Engineer: This site is a long, mostly helical surface where greasy and aromatic side chains sit among charged and polar ones. A binder has to cover the first kind without stranding the second. The target is a PE domain-containing protein from Mycobacterium, and the binder is a 76-residue minibinder.

Target sequence: MSFIFTTPQALDNAAKSVSGIHDLWLADSKTAITVVNAIVPPAADPVSNRMVGRIIEHMAQYQQISSQALEYLRGFSQGLAENAEAYRLAEAQNSTTFD

Starting binder: MYEKIKKFYEERKNKVLEPLLKELEELIEELSSSSSEDSEELKEDLKEIKDTFEEIDEADEKFLKELQEIEKEINS

The predicted pose of the binder on its target:
């Protein structure tokens, strides 16, 4: 069935699905940061120092991209929910104009 | 060290990222069945979200490869 975005209920269900994706990724992001931050270099030599540098670079890149993904997910879910509410409101207004 | 991190990212990819990407692709396919102008804007938004997660996947794979190479140098 290809009607997920044609009714307020379908829009609301899609918004909830996207919100679930957001929450799952947020939890996963916190876990990934913890795992990577627990990496301990084996020695204080140039190769171990390069490992620390790569970890810092990855964490900075990861946090930037992940934060953008979470913003997109939150905004998209909110937009779907707002569209669902606007559609319901229009239907209610049409009903009240019947005389 | 590397093996523990690799196992974490393999589990993450299988349990979180791949199902997430599949769910996003299913939503995009639902929108593609509709020919409305509103569905095209939503489809573009979902594709951008999907691309962002694919970028994360690529960054993770690059990180794992770099970490493996560094661990080999430490152990040699």
């Amino acid at each position: 069935m290809s009607f997920i975005f044609t009714t307020p209920q379908a829009l609301d269900n899609a918004a909830k699905s996207v919100s679930g994706i957001h929450d799952l990724w947020l939890a996963d992001s916190k876990t990934a940061i913890t795992v990577v931050n627990a990496i301990v270099p084996p020695a204080a030599d140039p190769v171990s120092n390069r490992m620390v540098g790569r970890i810092i670079e990855h964490m900075a890149q990861y946090q930037q991209i992940s934060s953008q993904a979470l913003e997109y997910l939150r905004g998209f879910s909110q937009g779907l929910a707002e569209n669902a509410e606007a559609y319901r409101l229009a239907e209610a207004q049409n009903s009240t104009t019947f005389d | 060290m590397y093996e523990k991190i690799k196992k974490f990212y393999e589990e993450r990819k299988n349990k979180v990222l791949e199902p997430l990407l599949k769910e996003l692709e299913e939503l995009i396919e639902e929108l593609s069945s509709s020919s409305s102008e509103d569905s095209e804007e939503l489809k573009e938004d979902l594709k951008e979200i999907k691309d962002t997660f694919e970028e994360i996947d690529e960054a993770d794979e690059k990180f794992l490869k770099e970490l493996q190479e560094i661990e080999k140098e430490i152990n040699s």

Analyst: The binder lays two helices along that surface. Every structure and outcome here is a computed prediction, with no binding measurements behind it.

Engineer: Is the binder mutation F8L favourable or unfavourable?

Analyst: Unfavourable, by prediction. F8, on the binder's first helix, rests against target T31, A32 and V35. With leucine, the model finds no reliable way to place the binder. The broad ring may cover these small side chains better, but there are no new contacts to confirm that.

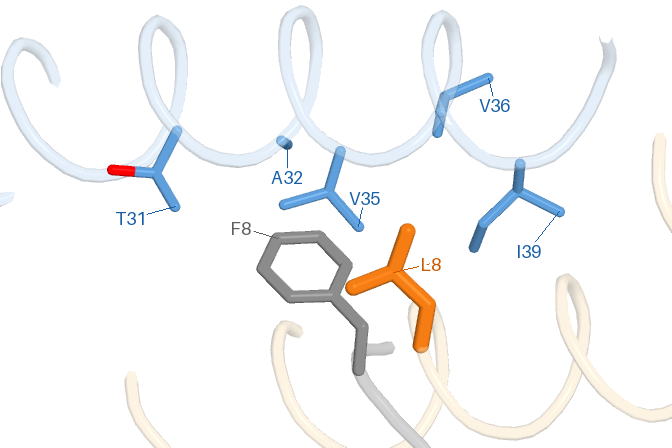
F8L beside target T31, A32, V35 and V36, with the old side chain gray, the new one orange and target residues blue. Dashes in these pictures mark polar contacts in a single prediction; only those that persist from model to model count as bonds in the text.

Engineer: If we introduce I49L, should we expect the binder to improve?

Analyst: No, expect a decline. I49, on the second helix, nestles against target Y72, L73 and F76. Leucine again leaves the binding arrangement uncertain. It is the same size but branches farther from the backbone, so shape probably matters here.

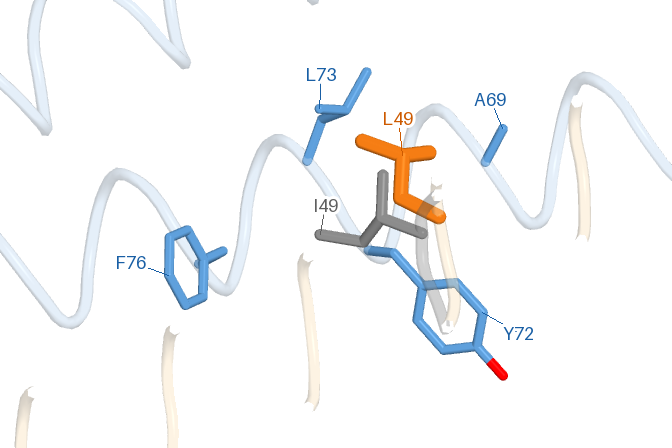
I49L laid onto the earlier design's pose, with target Y72, L73 and F76.

Engineer: Is Y9L an improvement over the starting design?

Analyst: No, it's a predicted step backward. Y9, on the first helix, touches target V36 and hydrogen bonds to target H58. Leucine has neither the reach nor the hydroxyl to do both, which may be why no dependable placement emerges.

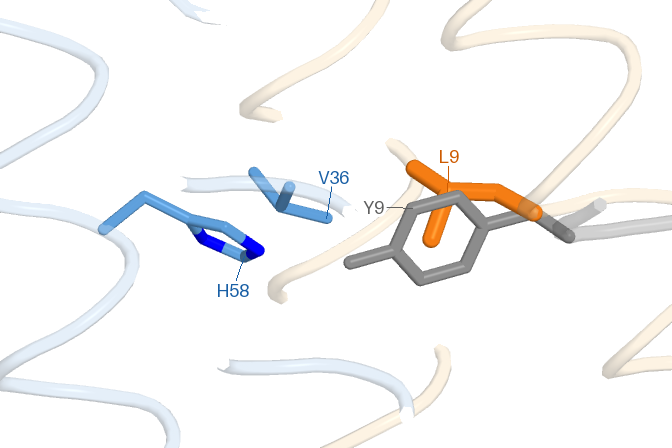
Y9L with target V36 and H58.

Engineer: What is the net effect of L42K?

Analyst: A net gain in predicted binding, so this becomes the best design so far. On the second helix, lysine lies against target F5, F76 and L80, just as leucine does. Its hydrocarbon stem can plausibly cover them while its charged tip reaches water. Binder D60 also gains a hydrogen bond to target H58, though the cause of the improvement is unclear.

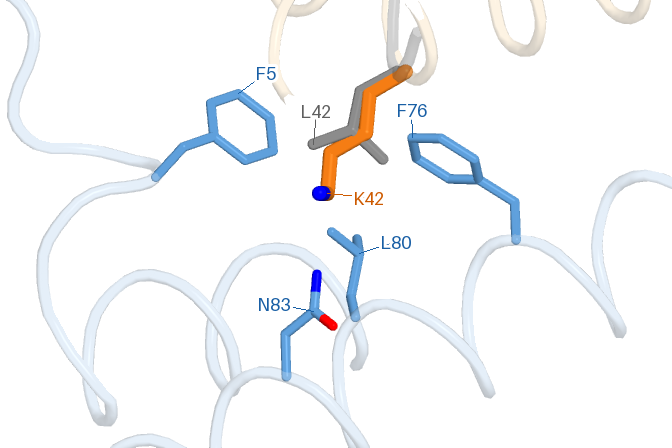
L42K with target F5, F76, L80 and N83.

Engineer: I only have budget for variants that improve binding. Does adding K4E qualify?

Analyst: It qualifies; predicted binding goes up, and we keep it alongside L42K. Neither residue at this first-helix position makes lasting contact with the target, and binder R12 even stops packing against target Y62. The contacts don't explain the gain. A negative charge near a helix's start can stabilize it, which is one possibility.

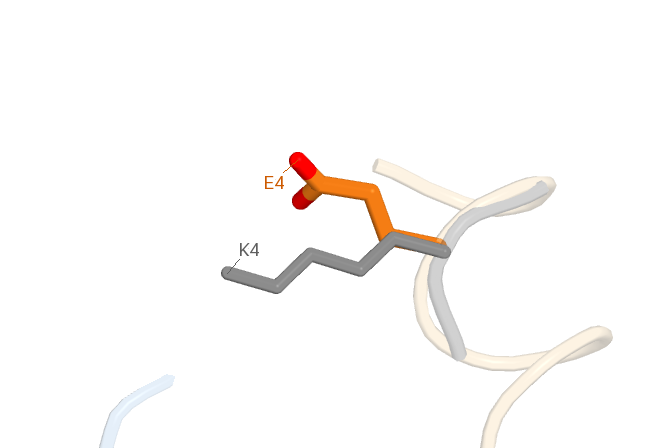
K4E, with no target residue close enough to be drawn.

Engineer: Does Y9F damage binding?

Analyst: It does; predicted binding suffers. Both rings touch target V36, while binder R12 and L17 pick up packing against target Y62 and W25. Losing the hydroxyl is the obvious suspect, but the bond from Y9 to target H58 is already absent in the best design so far, so that explanation is tentative.

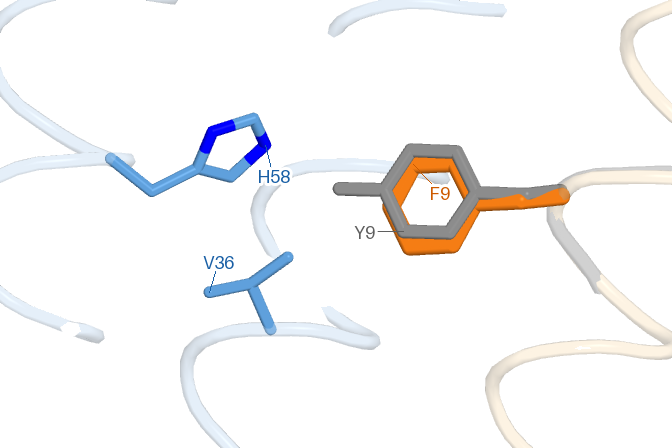
Y9F with target V36 and H58.

Engineer: Is R12Q/S34Y/A59D favourable or unfavourable?

Analyst: The prediction is unfavourable. On the first helix, Q12 keeps a hydrogen bond to target Y62 and touches W25, but gives up arginine's salt bridge to target D28. In the binder's loop, Y34 makes a new contact with target T6, and on the second helix D59 hydrogen bonds to target Q61. The lost charge pair may outweigh these additions, but the mutations can't be separated here.

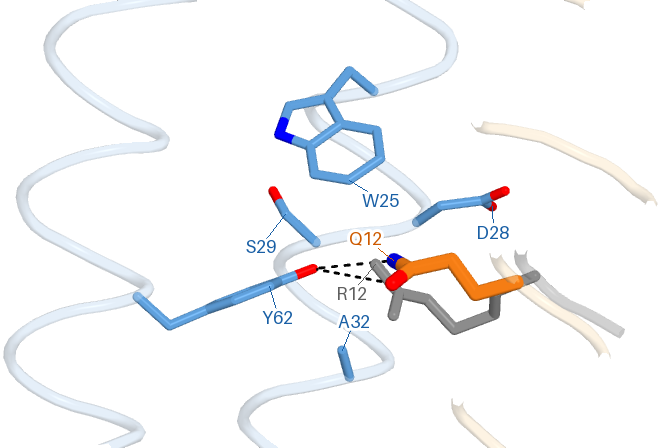
R12Q with target W25, D28, A32 and Y62.

Engineer: Should we expect I70Q to improve the binder?

Analyst: No, expect no meaningful change, so I70 stays. Late in the second helix, both side chains lie against target M51. Glutamine's methylene groups apparently supply enough of the same contact.

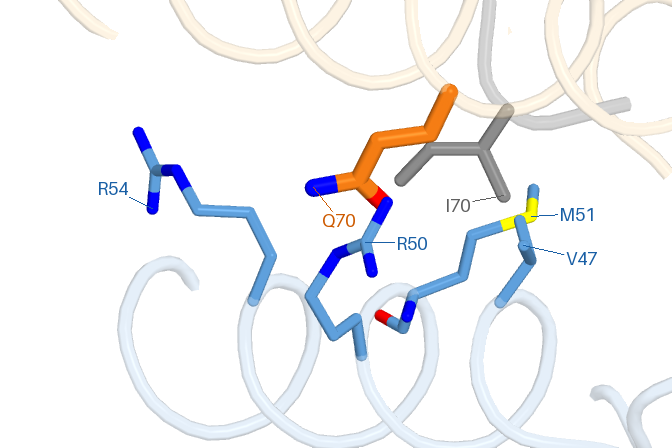
I70Q with target V47, R50, M51 and R54.

Engineer: Is R12Q/E48K/D60I an improvement over the best design so far?

Analyst: No, it's predicted to be on par, and we don't adopt it. Q12 replaces the salt bridge to target D28 with a hydrogen bond. On the second helix, K48 still leans on target Y72 but loses glutamate's hydrogen bond to it. I60 trades aspartate's bond to target H58 for packing against Y62, and binder Y9 bonds to that histidine instead. Gains and losses may be cancelling.

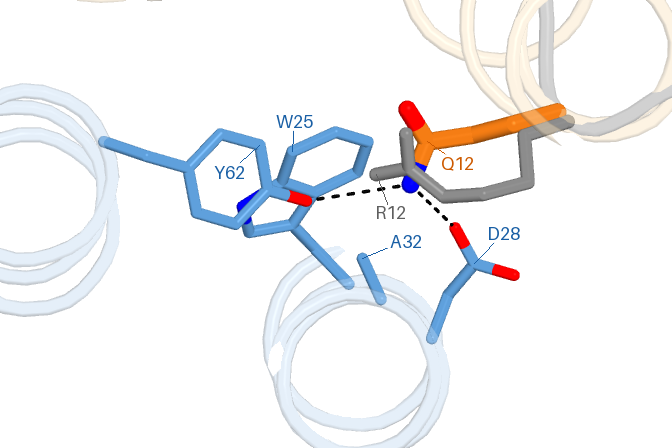
R12Q with target W25, D28, A32 and Y62.

Engineer: What is the net effect of I49M/I70Q/E73Q?

Analyst: A large net loss in predicted binding. M49 retains target Y72, L73 and F76, and Q70 adds a hydrogen bond to the backbone of target M51. Near the binder's end, Q73 reduces a salt bridge with target R50 to a hydrogen bond. Since I70Q alone looks neutral, suspicion falls on the flexible methionine, the lost charge or the combination.

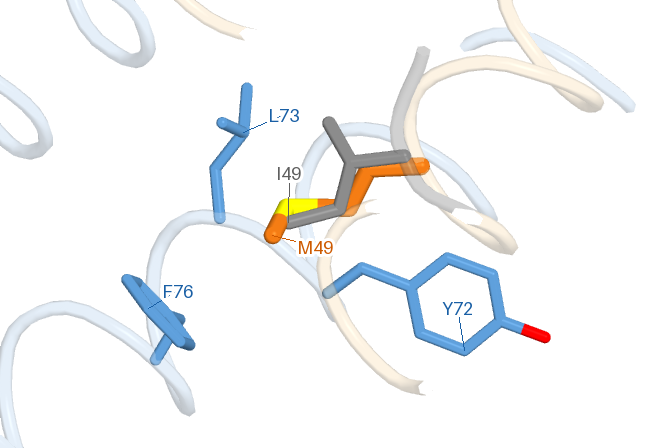
I49M with target Y72, L73 and F76.

Engineer: Does V16I qualify for my budget?

Analyst: It doesn't; predicted binding goes down. On the first helix, both residues sit against target L24, W25 and D28. The unchanged contacts offer no explanation, though the extra carbon may crowd a spot that valine already fills.

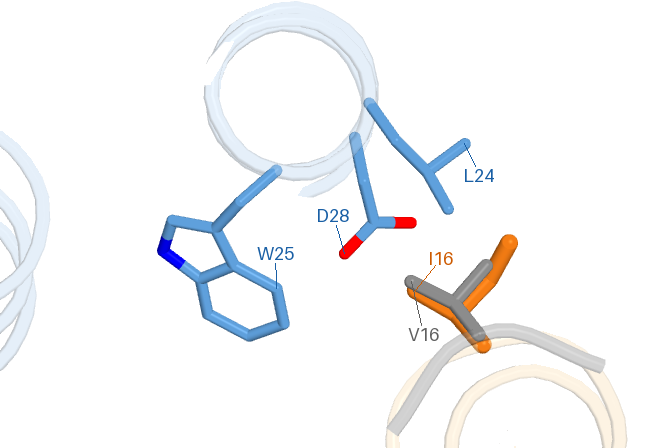
V16I with target L24, W25 and D28.

Engineer: Does R12Q/F63R/I74E damage binding?

Analyst: It does in the model, and the binder sits differently. F63, on the second helix, normally covers target V36, R54, I55 and H58. R63 instead lies by target I21 and L24 and pairs with D28, while Q12 moves to target Y62, I65 and S66. E74 loses isoleucine's hold on target P42 and V47. Charging two hydrophobic positions may undermine the original arrangement, but no single mutation can be blamed.

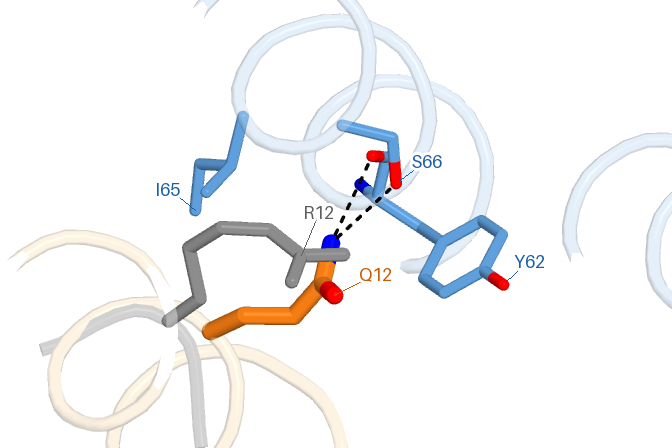
R12Q with target Y62, I65 and S66, the old binder laid onto the new pose.

Engineer: Is E48Y favourable or unfavourable?

Analyst: Unfavourable, the model predicts. Glutamate both packs against target Y72 and hydrogen bonds to it. Tyrosine keeps the packing but bonds to target Q68 instead. That suggests the Y72 bond is more useful, although the neutral variant containing E48K also lacks it.

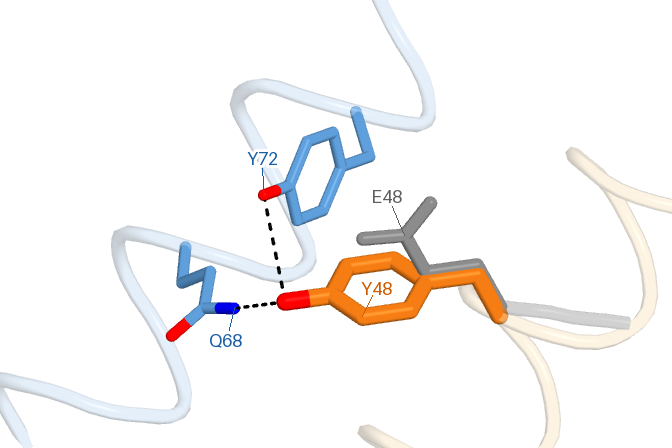
E48Y with target Q68 and Y72.

Engineer: If we introduce A59D alone, should we expect an improvement?

Analyst: No, expect a decline. Alanine only grazes target H58 and Q61. Aspartate grazes target H58 and I65 without forming a bond, and neighbouring binder D60 loses its bond to that histidine. An unpartnered charge beside another aspartate is plausibly costly, and aspartate also favours helices less than alanine does.

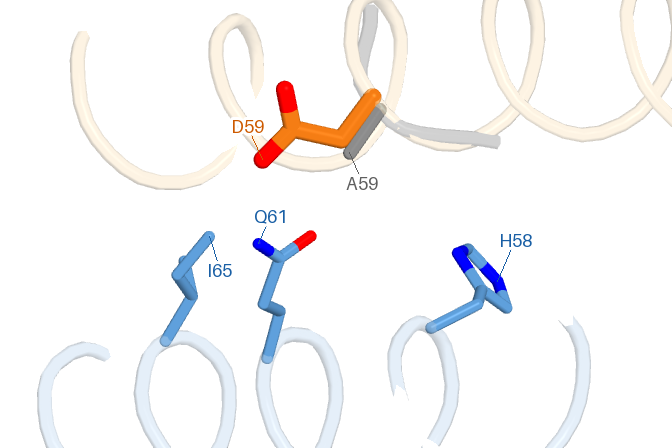
A59D with target H58, Q61 and I65.

Engineer: Is I49G an improvement over the best design so far?

Analyst: No, it's a large predicted step backward. Isoleucine's packing against target Y72, L73 and F76 gives way to faint contact with A69 and Y72. Binder L31 picks up target F76, apparently without compensating. Glycine probably leaves a hollow and loosens the helix too.

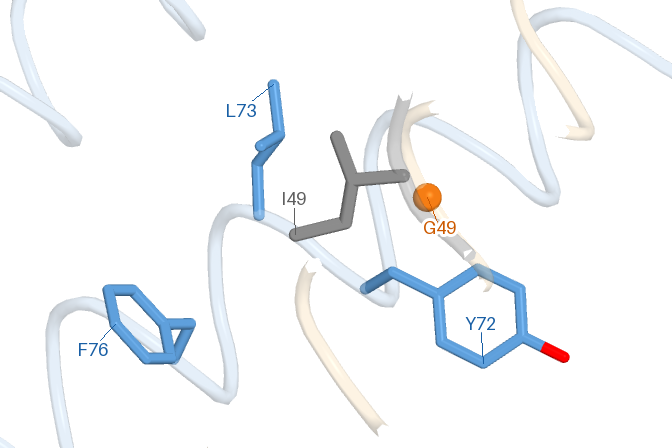
I49G with target Y72, L73 and F76.

Engineer: What is the net effect of L20I/D38E/D60I?

Analyst: A predicted net gain, and all three mutations carry forward. On the first helix, I20 keeps target I21 and W25 and adds L24. Position 38, on the second helix, has no lasting target contact either way. I60 packs against target Y62, while binder Y9 takes over the hydrogen bond to target H58 and packs against it too. Better hydrophobic coverage is a reasonable inference, but no mutation earns the credit alone.

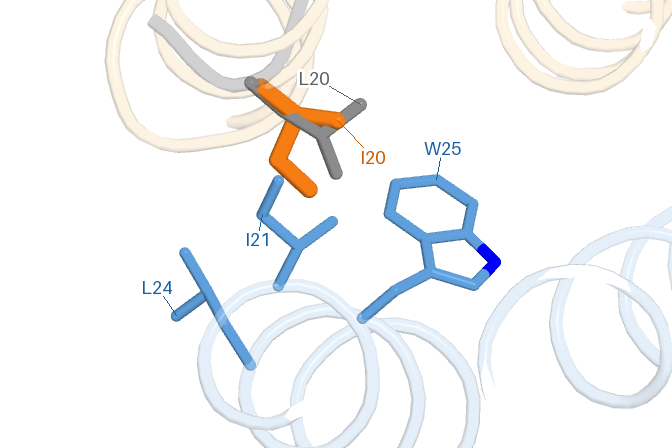
L20I with target I21, L24 and W25.

Engineer: On that new design, does R12Q alone qualify for my budget?

Analyst: It doesn't; predicted binding falls. Glutamine hydrogen bonds to target D28 and Y62 and touches W25, but the salt bridge to D28 is gone. This isolates the mutation and suggests that neutral bonds don't fully replace the charge pair. Its companions may mask that cost in R12Q/E48K/D60I.

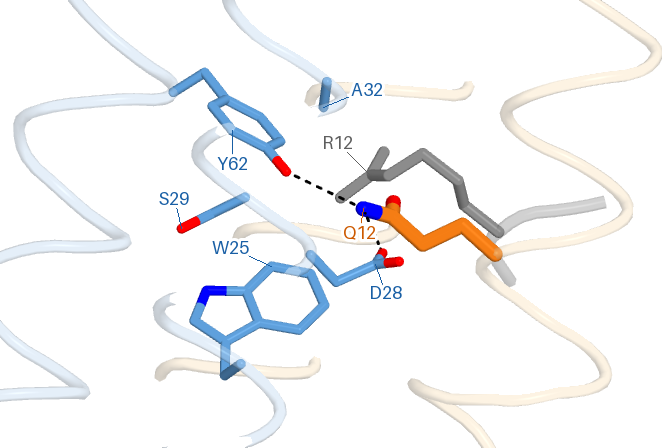
R12Q with target W25, D28, A32 and Y62.

Engineer: Does I60W damage binding?

Analyst: It doesn't; predicted binding is about the same, and I60 stays. Tryptophan extends the contact from target Y62 to H58 and M59, but binder Y9 loses its hold on target V36 and H58. The larger ring seems to gain ground at its neighbour's expense.

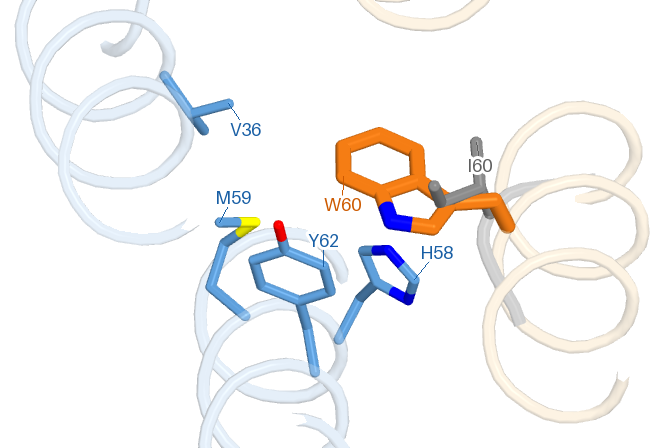
I60W with target V36, H58, M59 and Y62.

Engineer: Is I20W favourable or unfavourable?

Analyst: Strongly unfavourable, by prediction. Tryptophan meets the same target I21, L24 and W25, but other first-helix packing disappears: binder F8 with target V36, Y9 with H58, and L17 with W25. The bulky ring probably props the helix away from the surface.

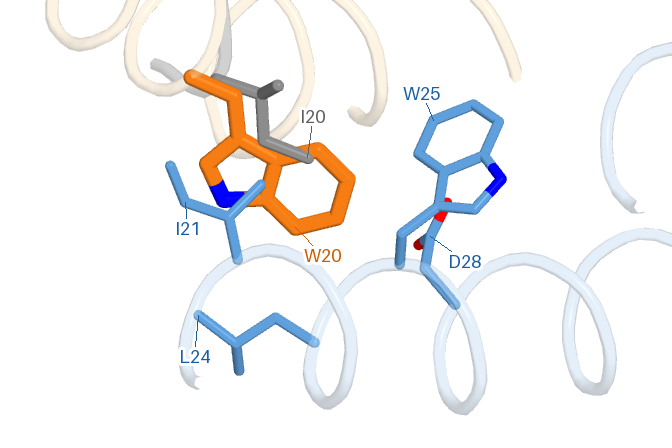
I20W with target I21, L24, W25 and D28.

Engineer: Which design comes out best overall?

Analyst: The one carrying K4E/L20I/D38E/L42K/D60I. It is predicted to bind far better than the start, and its interface is modelled with confidence.

Final binder: MYEEIKKFYEERKNKVLEPILKELEELIEELSSSSSEESEEKKEDLKEIKDTFEEIDEAIEKFLKELQEIEKEINS

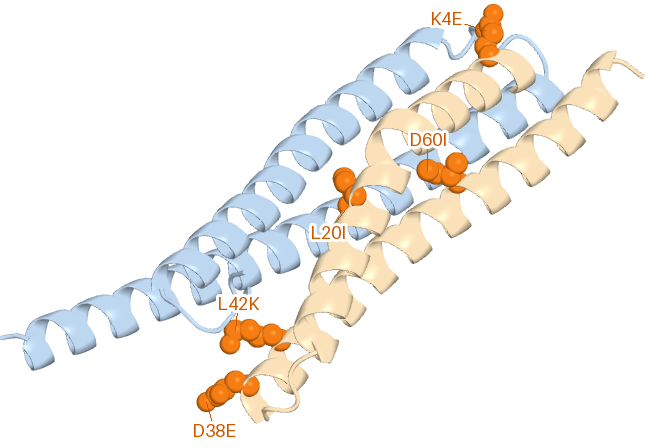
The whole final complex, with the target pale blue, the binder pale orange and side chains that differ from the start as orange spheres.

Engineer: So what does this target want from a binder?

Analyst: The predictions favour closely fitted hydrophobic side chains. Binder I49 suits target Y72, L73 and F76, while compact V16 and I20 suit the patch around target L24 and W25. They also favour aromatic F8 against target A32, V35 and V36, and Y9 reaching target H58. Binder I60 and F63 cover target Y62, I55 and H58, though their individual contributions are less certain.

Among polar residues, the predictions favour R12 paired with target D28, E48 bonded to target Y72, and lysine over leucine at binder position 42. Keeping binder E73 opposite target R50 looks prudent. Binder position 60 tolerates tryptophan, and 70 tolerates glutamine. Avoid extra bulk at binder positions 16 and 20, leucine at 8, 9 or 49, phenylalanine at 9, glycine at 49 and aspartate at 59. In these predictions, fit and charge pairing appear to matter more than simply touching more of the target.